Interviewer: The target is large ribosomal subunit protein uL30 from Gammaproteobacteria: MKNKFFKIVQIKSTIGKKPKHRATILCLGLKKIGSISIVKNTKSIRGMMNLVSYMIKFEEFYENK

The starting nanobody is: QVQLQESGGGLVQPGSSLRLSCAASGFTFSSYYMAWVRQAPGKGPEWVSSISKDGSRTWYATSVKGRFSISRDNPSKTLYLQMNSLRPEDSAVYYCARLRPNGDVWPADYRGQGTQVTVSS

A model of the two together, with the target as the first chain:
């Protein structure tokens, strides 16, 4: 089974956003516009990414052997 | 205190090669995955490449795969990026980043001054 990760970048500020969306951004390892985080492709992570999809850009990538 | 110091950038012609270095101090270098991030003027930061603790696993953005090679030397606490076949779109400030593990989430921590790479005809 292939390992699958997402590279995510925050593109919108959390200022003025709903408390749940702000908390979700922090759980994804993001703090401010321009923050980058590498996250594992799990159901929990995908759910968080979907909730704040308007605040992030993401790209799938695979381990290169 | 955690320090990351990038070097090796310069002004080069398209098709040229450069080797970037990042000297790390203030943390146990061999215990962390490392990455290169770049930022061109007027654009958001872009992840370029990552490498595992012992250097056995590497990852590349599709835009640089086949041209760039990431490596590390843990005894000297140094991260490298060999950049071949450079293109104008590779022009950016390149930052060395530490990936801080937190379960399934690995935020990138980049805090050095960066090193400027400029590729122009």
């Amino acid at each position: 089974m292939k390992n699958k990760f997402f590279k995510i970048v925050q593109i919108k500020s959390t200022i003025g956003k709903k408390p749940k969306h702000r908390a979700t951004i922090l759980c994804l390892g993001l703090k401010k516009i321009g923050s980058i985080s590498i996250v594992k492709n799990t159901k929990s992570i995908r759910g968080m990414m979907n909730l704040v999809s308007y605040m992030i850009k993401f790209e799938e990538f695979y381990e290169n052997k | 205190q955690v320090q990351l110091q990038e070097s090796g950038g310069g002004l080069v012609q398209p098709g040229s090669s450069l080797r970037l270095s990042c000297a790390a101090s203030g943390f146990t270098f061999s215990s962390y995955y490392m990455a290169w991030v770049r930022q061109a003027p007027g654009k958001g930061p872009e992840w370029v490449s990552s490498i595992s603790k012992d250097g056995s696993r590497t990852w590349y953005a599709t835009s640089v795969k086949g041209r760039f090679s990431i490596s590390r030397d843990n005894p000297s606490k140094t991260l490298y990026l060999q950049m071949n076949s450079l293109r104008p779109e590779d022009s950016a400030v390149y930052y060395c980043a530490r990936l801080r593990p937190n379960g399934d989430v690995w935020p990138a921590d980049y805090r050095g001054q960066g090193t400027q790479v400029t590729v122009s005809s």

Designer: All structures and outcomes here come from computation, not from experiment.

Interviewer: Numbering sequentially along each chain, binder W59 in CDR2 lies against target F61 and E63. What does W59R do?

Designer: Predicted binding is about the same, so W59 stays. Arginine keeps both contacts and adds a salt bridge to E63, which may just offset losing the aromatic ring.

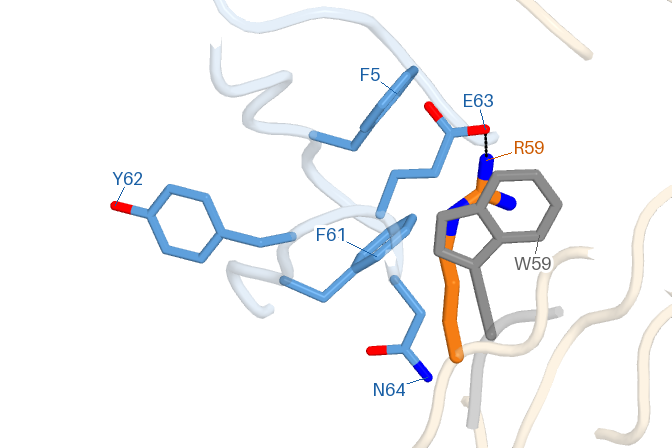
W59R, with the old side chain gray, the new one orange, and target residues including F61 and E63 blue. Each close-up shows one of several predicted models, with close polar atoms joined by dashes; the text goes by what most predictions agree on, which may be fewer bonds.

Interviewer: Binder P101 in CDR3 has no steady contact with the target. What about P101Q?

Designer: It brings a predicted gain and becomes the best design so far. Glutamine makes no lasting contact either, so the contacts don't explain why.

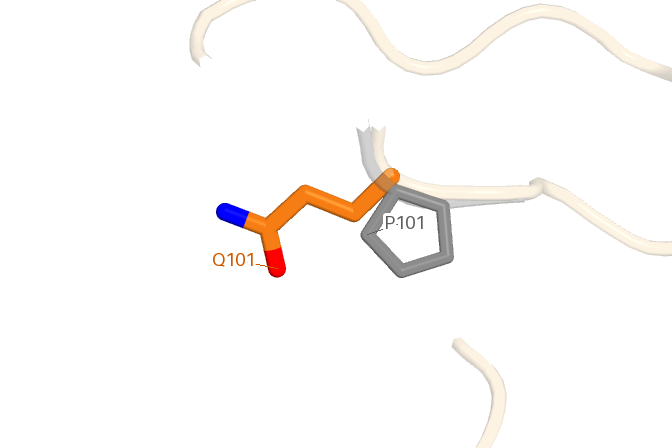
P101Q, with no target residue near enough to draw.

Interviewer: Binder D104, also in CDR3, rests against target K40, and their backbones share a hydrogen bond. How does D104P fare?

Designer: It is predicted to weaken binding greatly, and the mutant has no reliable placement on the target. Proline lacks a backbone NH and restricts the chain, so it probably disrupts that pairing.

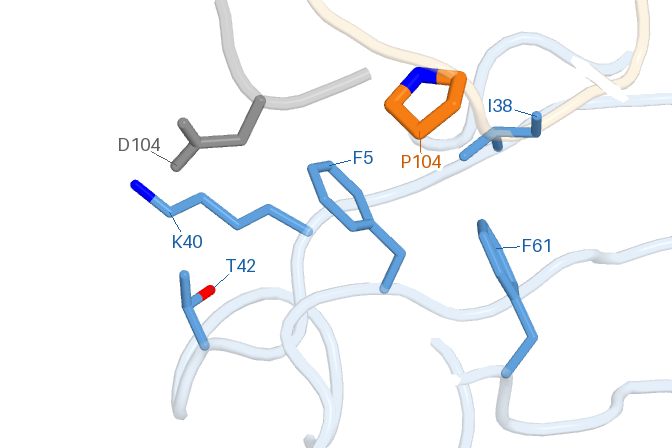
D104P laid onto the earlier design's pose, near target I38, K40 and T42.

Interviewer: Binder W59 touches target F61 and E63. In CDR3, W106 touches target F5 and I38, bonding to the latter's backbone, and P107 meets target G29. What happens with W59I+W106Y+P107L?

Designer: There is a large predicted loss, again without a dependable pose. Shrinking two tryptophans may remove too much packing surface, but no single change can be blamed.

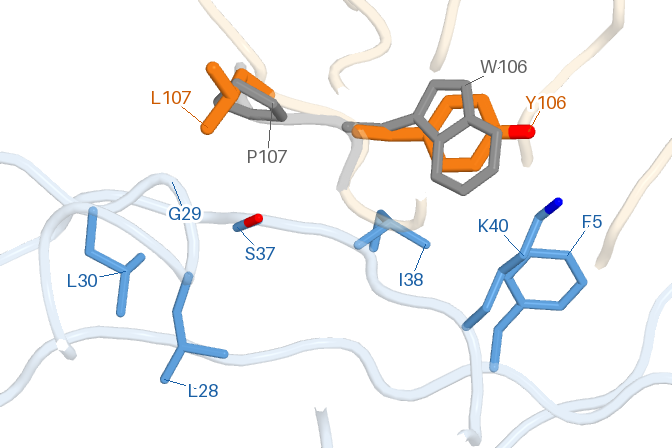
The W106Y+P107L changes, near target F5, G29 and I38.

Interviewer: Binder A108 in CDR3 contacts target I36 and hydrogen-bonds to its backbone. And A108I?

Designer: The modelled interaction is essentially unchanged, so the change isn't kept. Isoleucine preserves both contacts, suggesting room for a larger side chain here.

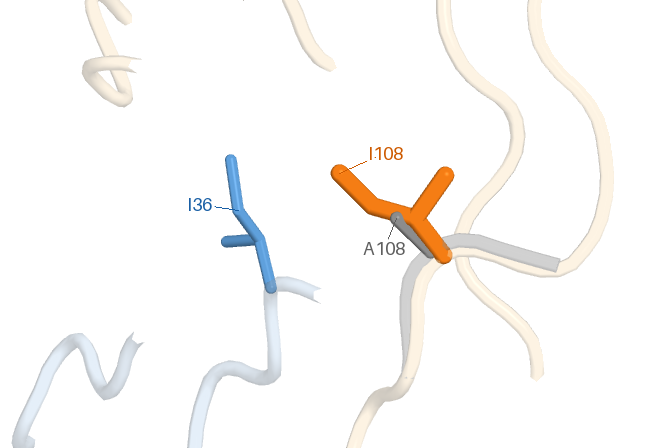
A108I beside target I36.

Interviewer: Binder T58 in CDR2 grazes target E63 and N64, while D104 pairs with target K40 and W106 covers target F5 and I38. What does T58K+D104S+W106L give?

Designer: It is predicted to impair binding severely. K58 gains a backbone bond to target N64, and S104 keeps its contacts and adds target I45. L106 retains its backbone bond but loses the packing, a plausible cause that this mutant doesn't isolate.

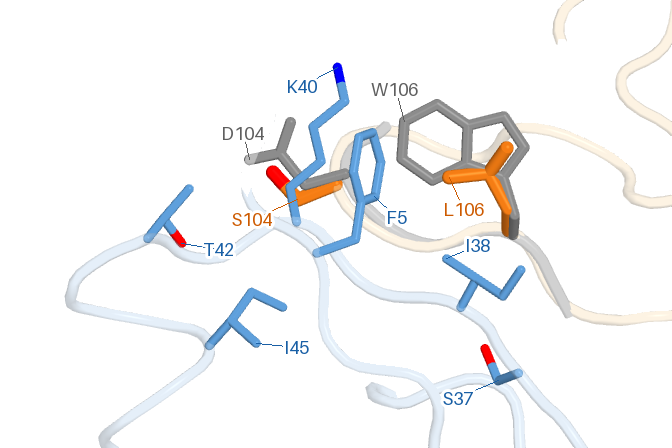
The D104S+W106L changes, near target F5, I38, K40 and I45.

Interviewer: Binder R100 in CDR3 makes no consistent target contact. What about R100P?

Designer: The modelled interaction gets much weaker, and no trustworthy pose emerges. With no direct contact to lose, proline may be distorting the loop that presents the residues further along.

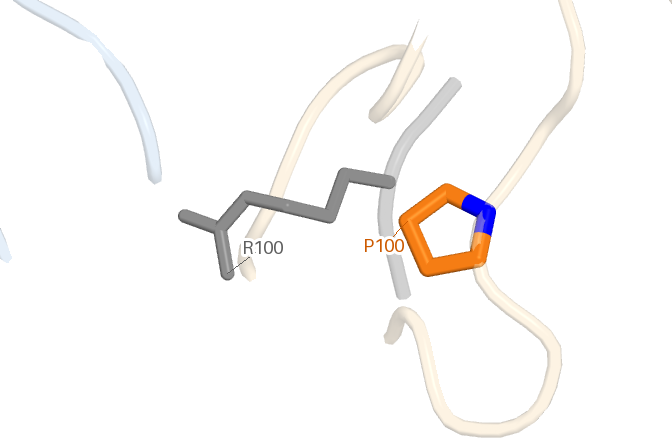
R100P, with no target residue close enough to show.

Interviewer: Binder V105 in CDR3 nestles against target L28 and V39. How does V105L do?

Designer: It is predicted to weaken binding. The pose shifts: leucine meets target F5, I38 and F61 and bonds to the I38 backbone. Its loop neighbours gain contacts, but framework V37 loses target I36, and framework P45 loses target V9 and G34. Leucine seems to fit valine's site poorly.

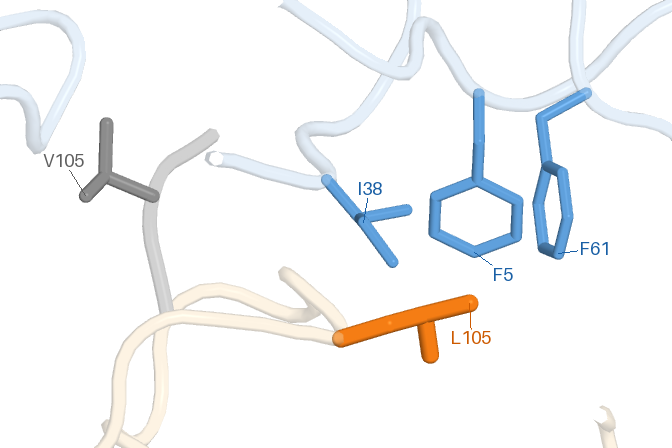
V105L, with the old binder laid onto the new pose, near target F5, I38 and F61.

Interviewer: Binder Q101 has no steady partner, P107 meets target G29, and A108 pairs with target I36. What comes of Q101R+P107S+A108I?

Designer: A large predicted gain makes this the best design so far. R101 has no steady partner either, S107 only brushes target G29 and I36, and I108 touches I36 without the backbone bond. Elsewhere, binder E46 gains a salt bridge to target K7, and target Y62 gains a backbone bond with binder Y60 and packing from binder T62. Binder P45 and R57 lose packing against target V9 and E63, respectively. The framework may be seated better, but no one change gets the credit, and A108I alone was neutral.

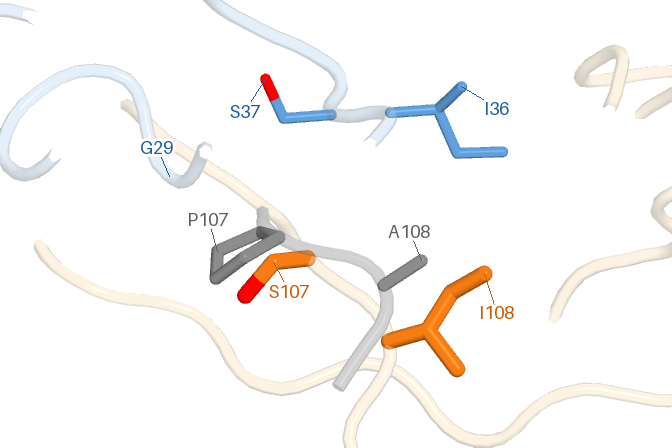
The P107S+A108I changes, near target G29, I36 and S37.

Interviewer: In that design, R57 in CDR2 forms a salt bridge with target E63. What does R57H do?

Designer: The predicted loss is large. Histidine merely skims target K65, and the bridge is gone. Being shorter and mostly uncharged, it probably cannot hold the glutamate.

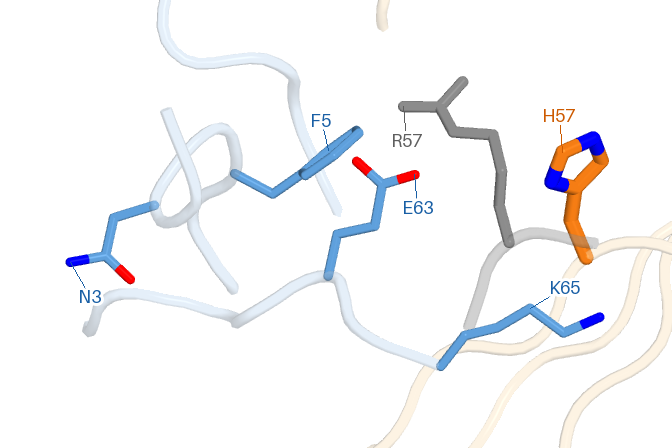
R57H, near target E63 and K65.

Interviewer: Also in CDR2, S50 touches target F61 and T58 now bonds to the backbone of target N64, next to the R57 bridge. And S50R+R57K+T58R?

Designer: This mutant is predicted to weaken binding sharply. R50 reaches target F5, I38 and F61, and R58 keeps the backbone bond, but K57 hardly reaches target E63. The lost bridge could be responsible, as could a charge placed among hydrophobic residues.

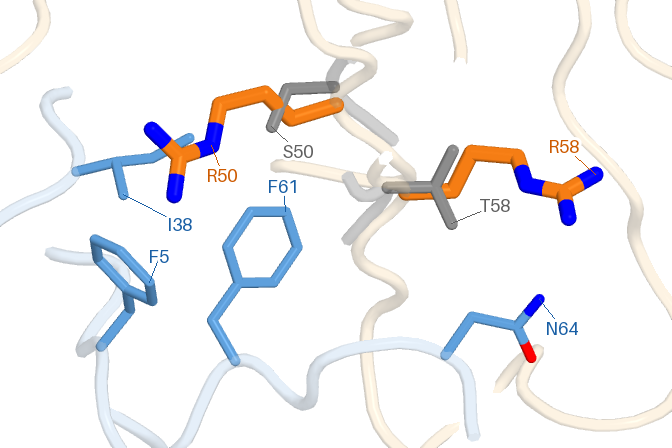
The S50R+T58R changes, near target F5, I38, F61 and N64.

Interviewer: Binder W106 still lies across target F5 and I38. What about W106L alone?

Designer: The modelled interaction gets far weaker. The backbone bond to I38 survives, but the packing goes; binder S50 also loses target F61, and binder I108 loses target I36. The broad ring apparently both covers this hydrophobic patch and supports other contacts.

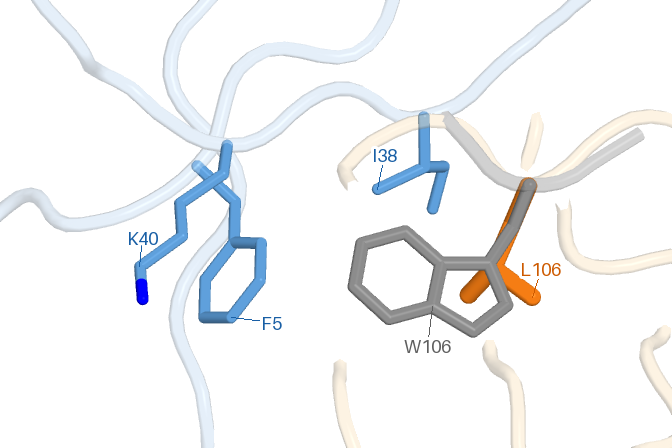
W106L, near target F5, I38 and K40.

Interviewer: Binder S107 lightly touches target G29 and I36. How does S107T fare?

Designer: It is predicted to improve binding and is carried forward as the best design so far. Threonine sits more firmly against G29. Its extra methyl group probably fills space beside glycine, which has no side chain.

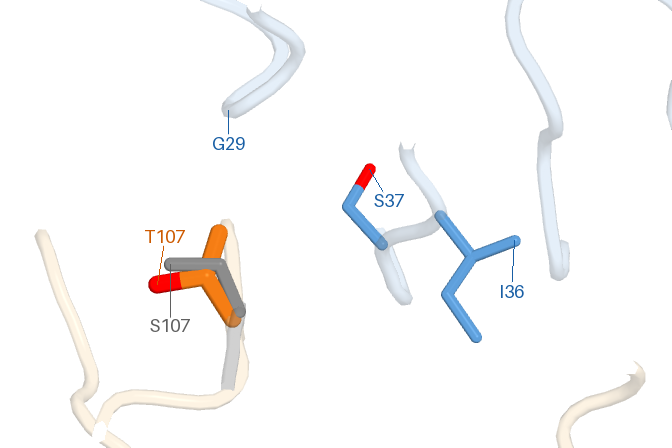
S107T, near target G29, I36 and S37.

Interviewer: Binder D104 now contacts target K40 and I45, still with its backbone bond to K40. What does D104E give?

Designer: Predicted binding holds level, so D104 stays. Glutamate makes the same contacts, which suggests the backbone pairing matters more than side-chain length.

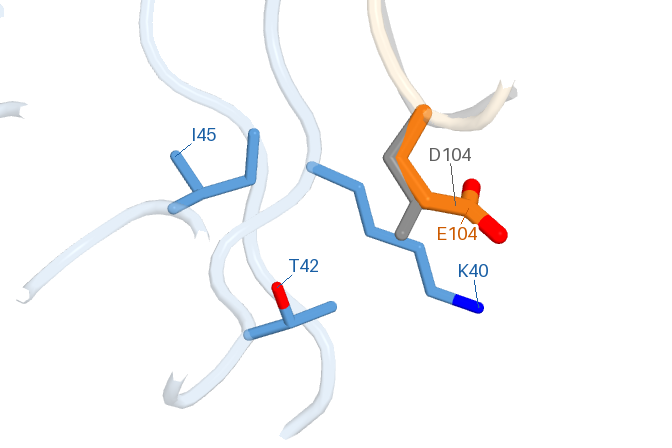
D104E, near target K40, T42 and I45.

Interviewer: Binder V105 still meets target L28 and V39. What happens with V105I?

Designer: That gives a predicted loss. Isoleucine keeps both partners and reaches target I45, but binder D104 loses its own contact with I45. The added bulk may crowd its neighbour.

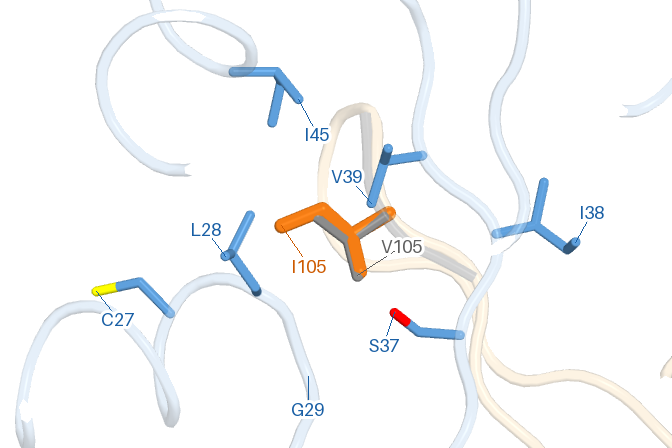
V105I, near target L28, V39 and I45.

Interviewer: Binder W59 now spans target F5, F61, Y62 and E63. And W59L?

Designer: It is predicted to impair binding greatly. Leucine keeps only F61 and E63. Binder E46 also loses its bridge to target K7, and binder S50 its contact with F61. Leucine probably lacks the reach of tryptophan, or of the long arginine tolerated in the starting design.

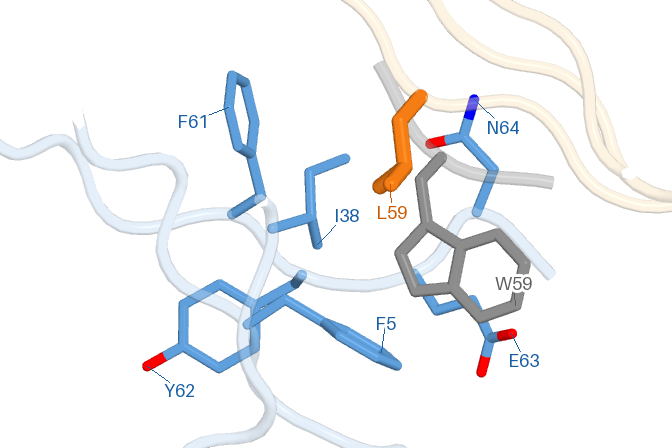
W59L, near target F5, F61, Y62 and E63.

Interviewer: Binder I108 leans on target I36. What about I108L?

Designer: The modelled interaction gets weaker. Leucine still touches I36, so the contacts don't account for it, though its different branching may fit less snugly.

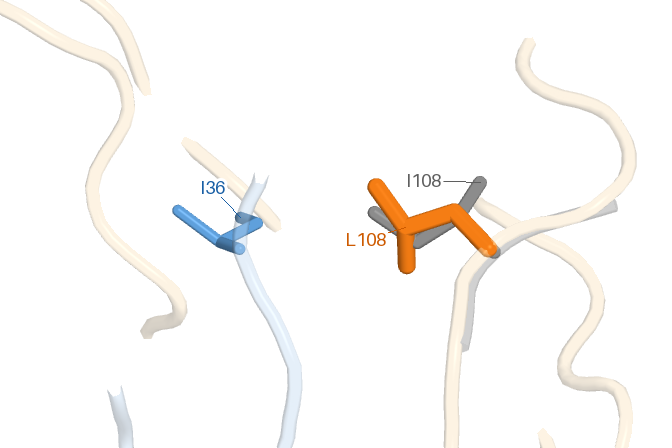
I108L beside target I36.

Interviewer: With binder V105 against target L28 and V39, what does V105S do?

Designer: It causes a large predicted loss, and the binder cannot be placed with confidence. Small, polar serine likely suits those hydrophobic partners badly. Since leucine and isoleucine also fell short, both size and hydrophobicity seem to matter.

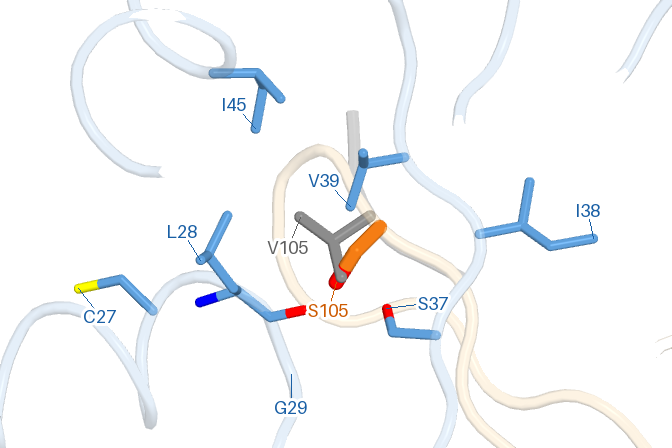
V105S, near target L28, V39 and I45.

Interviewer: Which design is best overall?

Designer: The one carrying P101R+P107T+A108I relative to the start. It is predicted to bind far better than the starting nanobody, with a confidently modelled interface: QVQLQESGGGLVQPGSSLRLSCAASGFTFSSYYMAWVRQAPGKGPEWVSSISKDGSRTWYATSVKGRFSISRDNPSKTLYLQMNSLRPEDSAVYYCARLRRNGDVWTIDYRGQGTQVTVSS

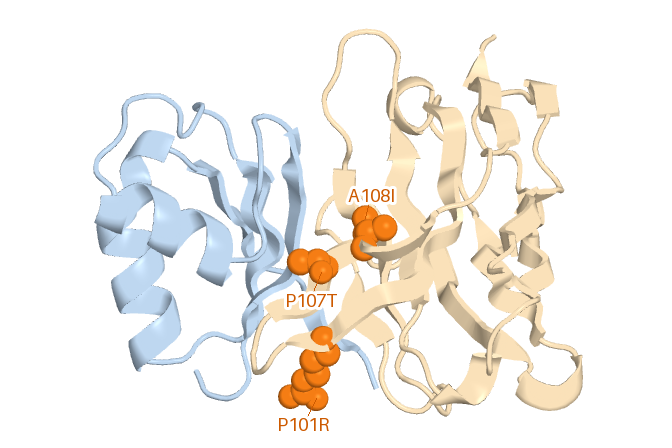
The final complex, with the target pale blue, the binder pale orange, and side chains that differ from the start as orange spheres.

Interviewer: What does this target want from a binder?

Designer: The predictions favor backbone pairing along two target strands: binder 104 and 106 with target K40 and I38, and binder 58 and 60 with target N64 and Y62. They favor tryptophan at binder 106 and 59, covering target F5, I38 and F61, valine at 105 against target L28 and V39, and arginine at 57 to bridge target E63.

Threonine does better than serine at binder 107, beside target G29, and isoleucine better than leucine at 108, beside target I36. Either aspartate or glutamate serves at 104. The framework takes part too, with V37, P45 and W47 around target I36, and E46 bridging target K7.

The predictions disfavor proline at binder 100 or 104, leucine in place of the tryptophan at 59 or 106, a larger or polar side chain at 105, and giving up the salt bridge at 57.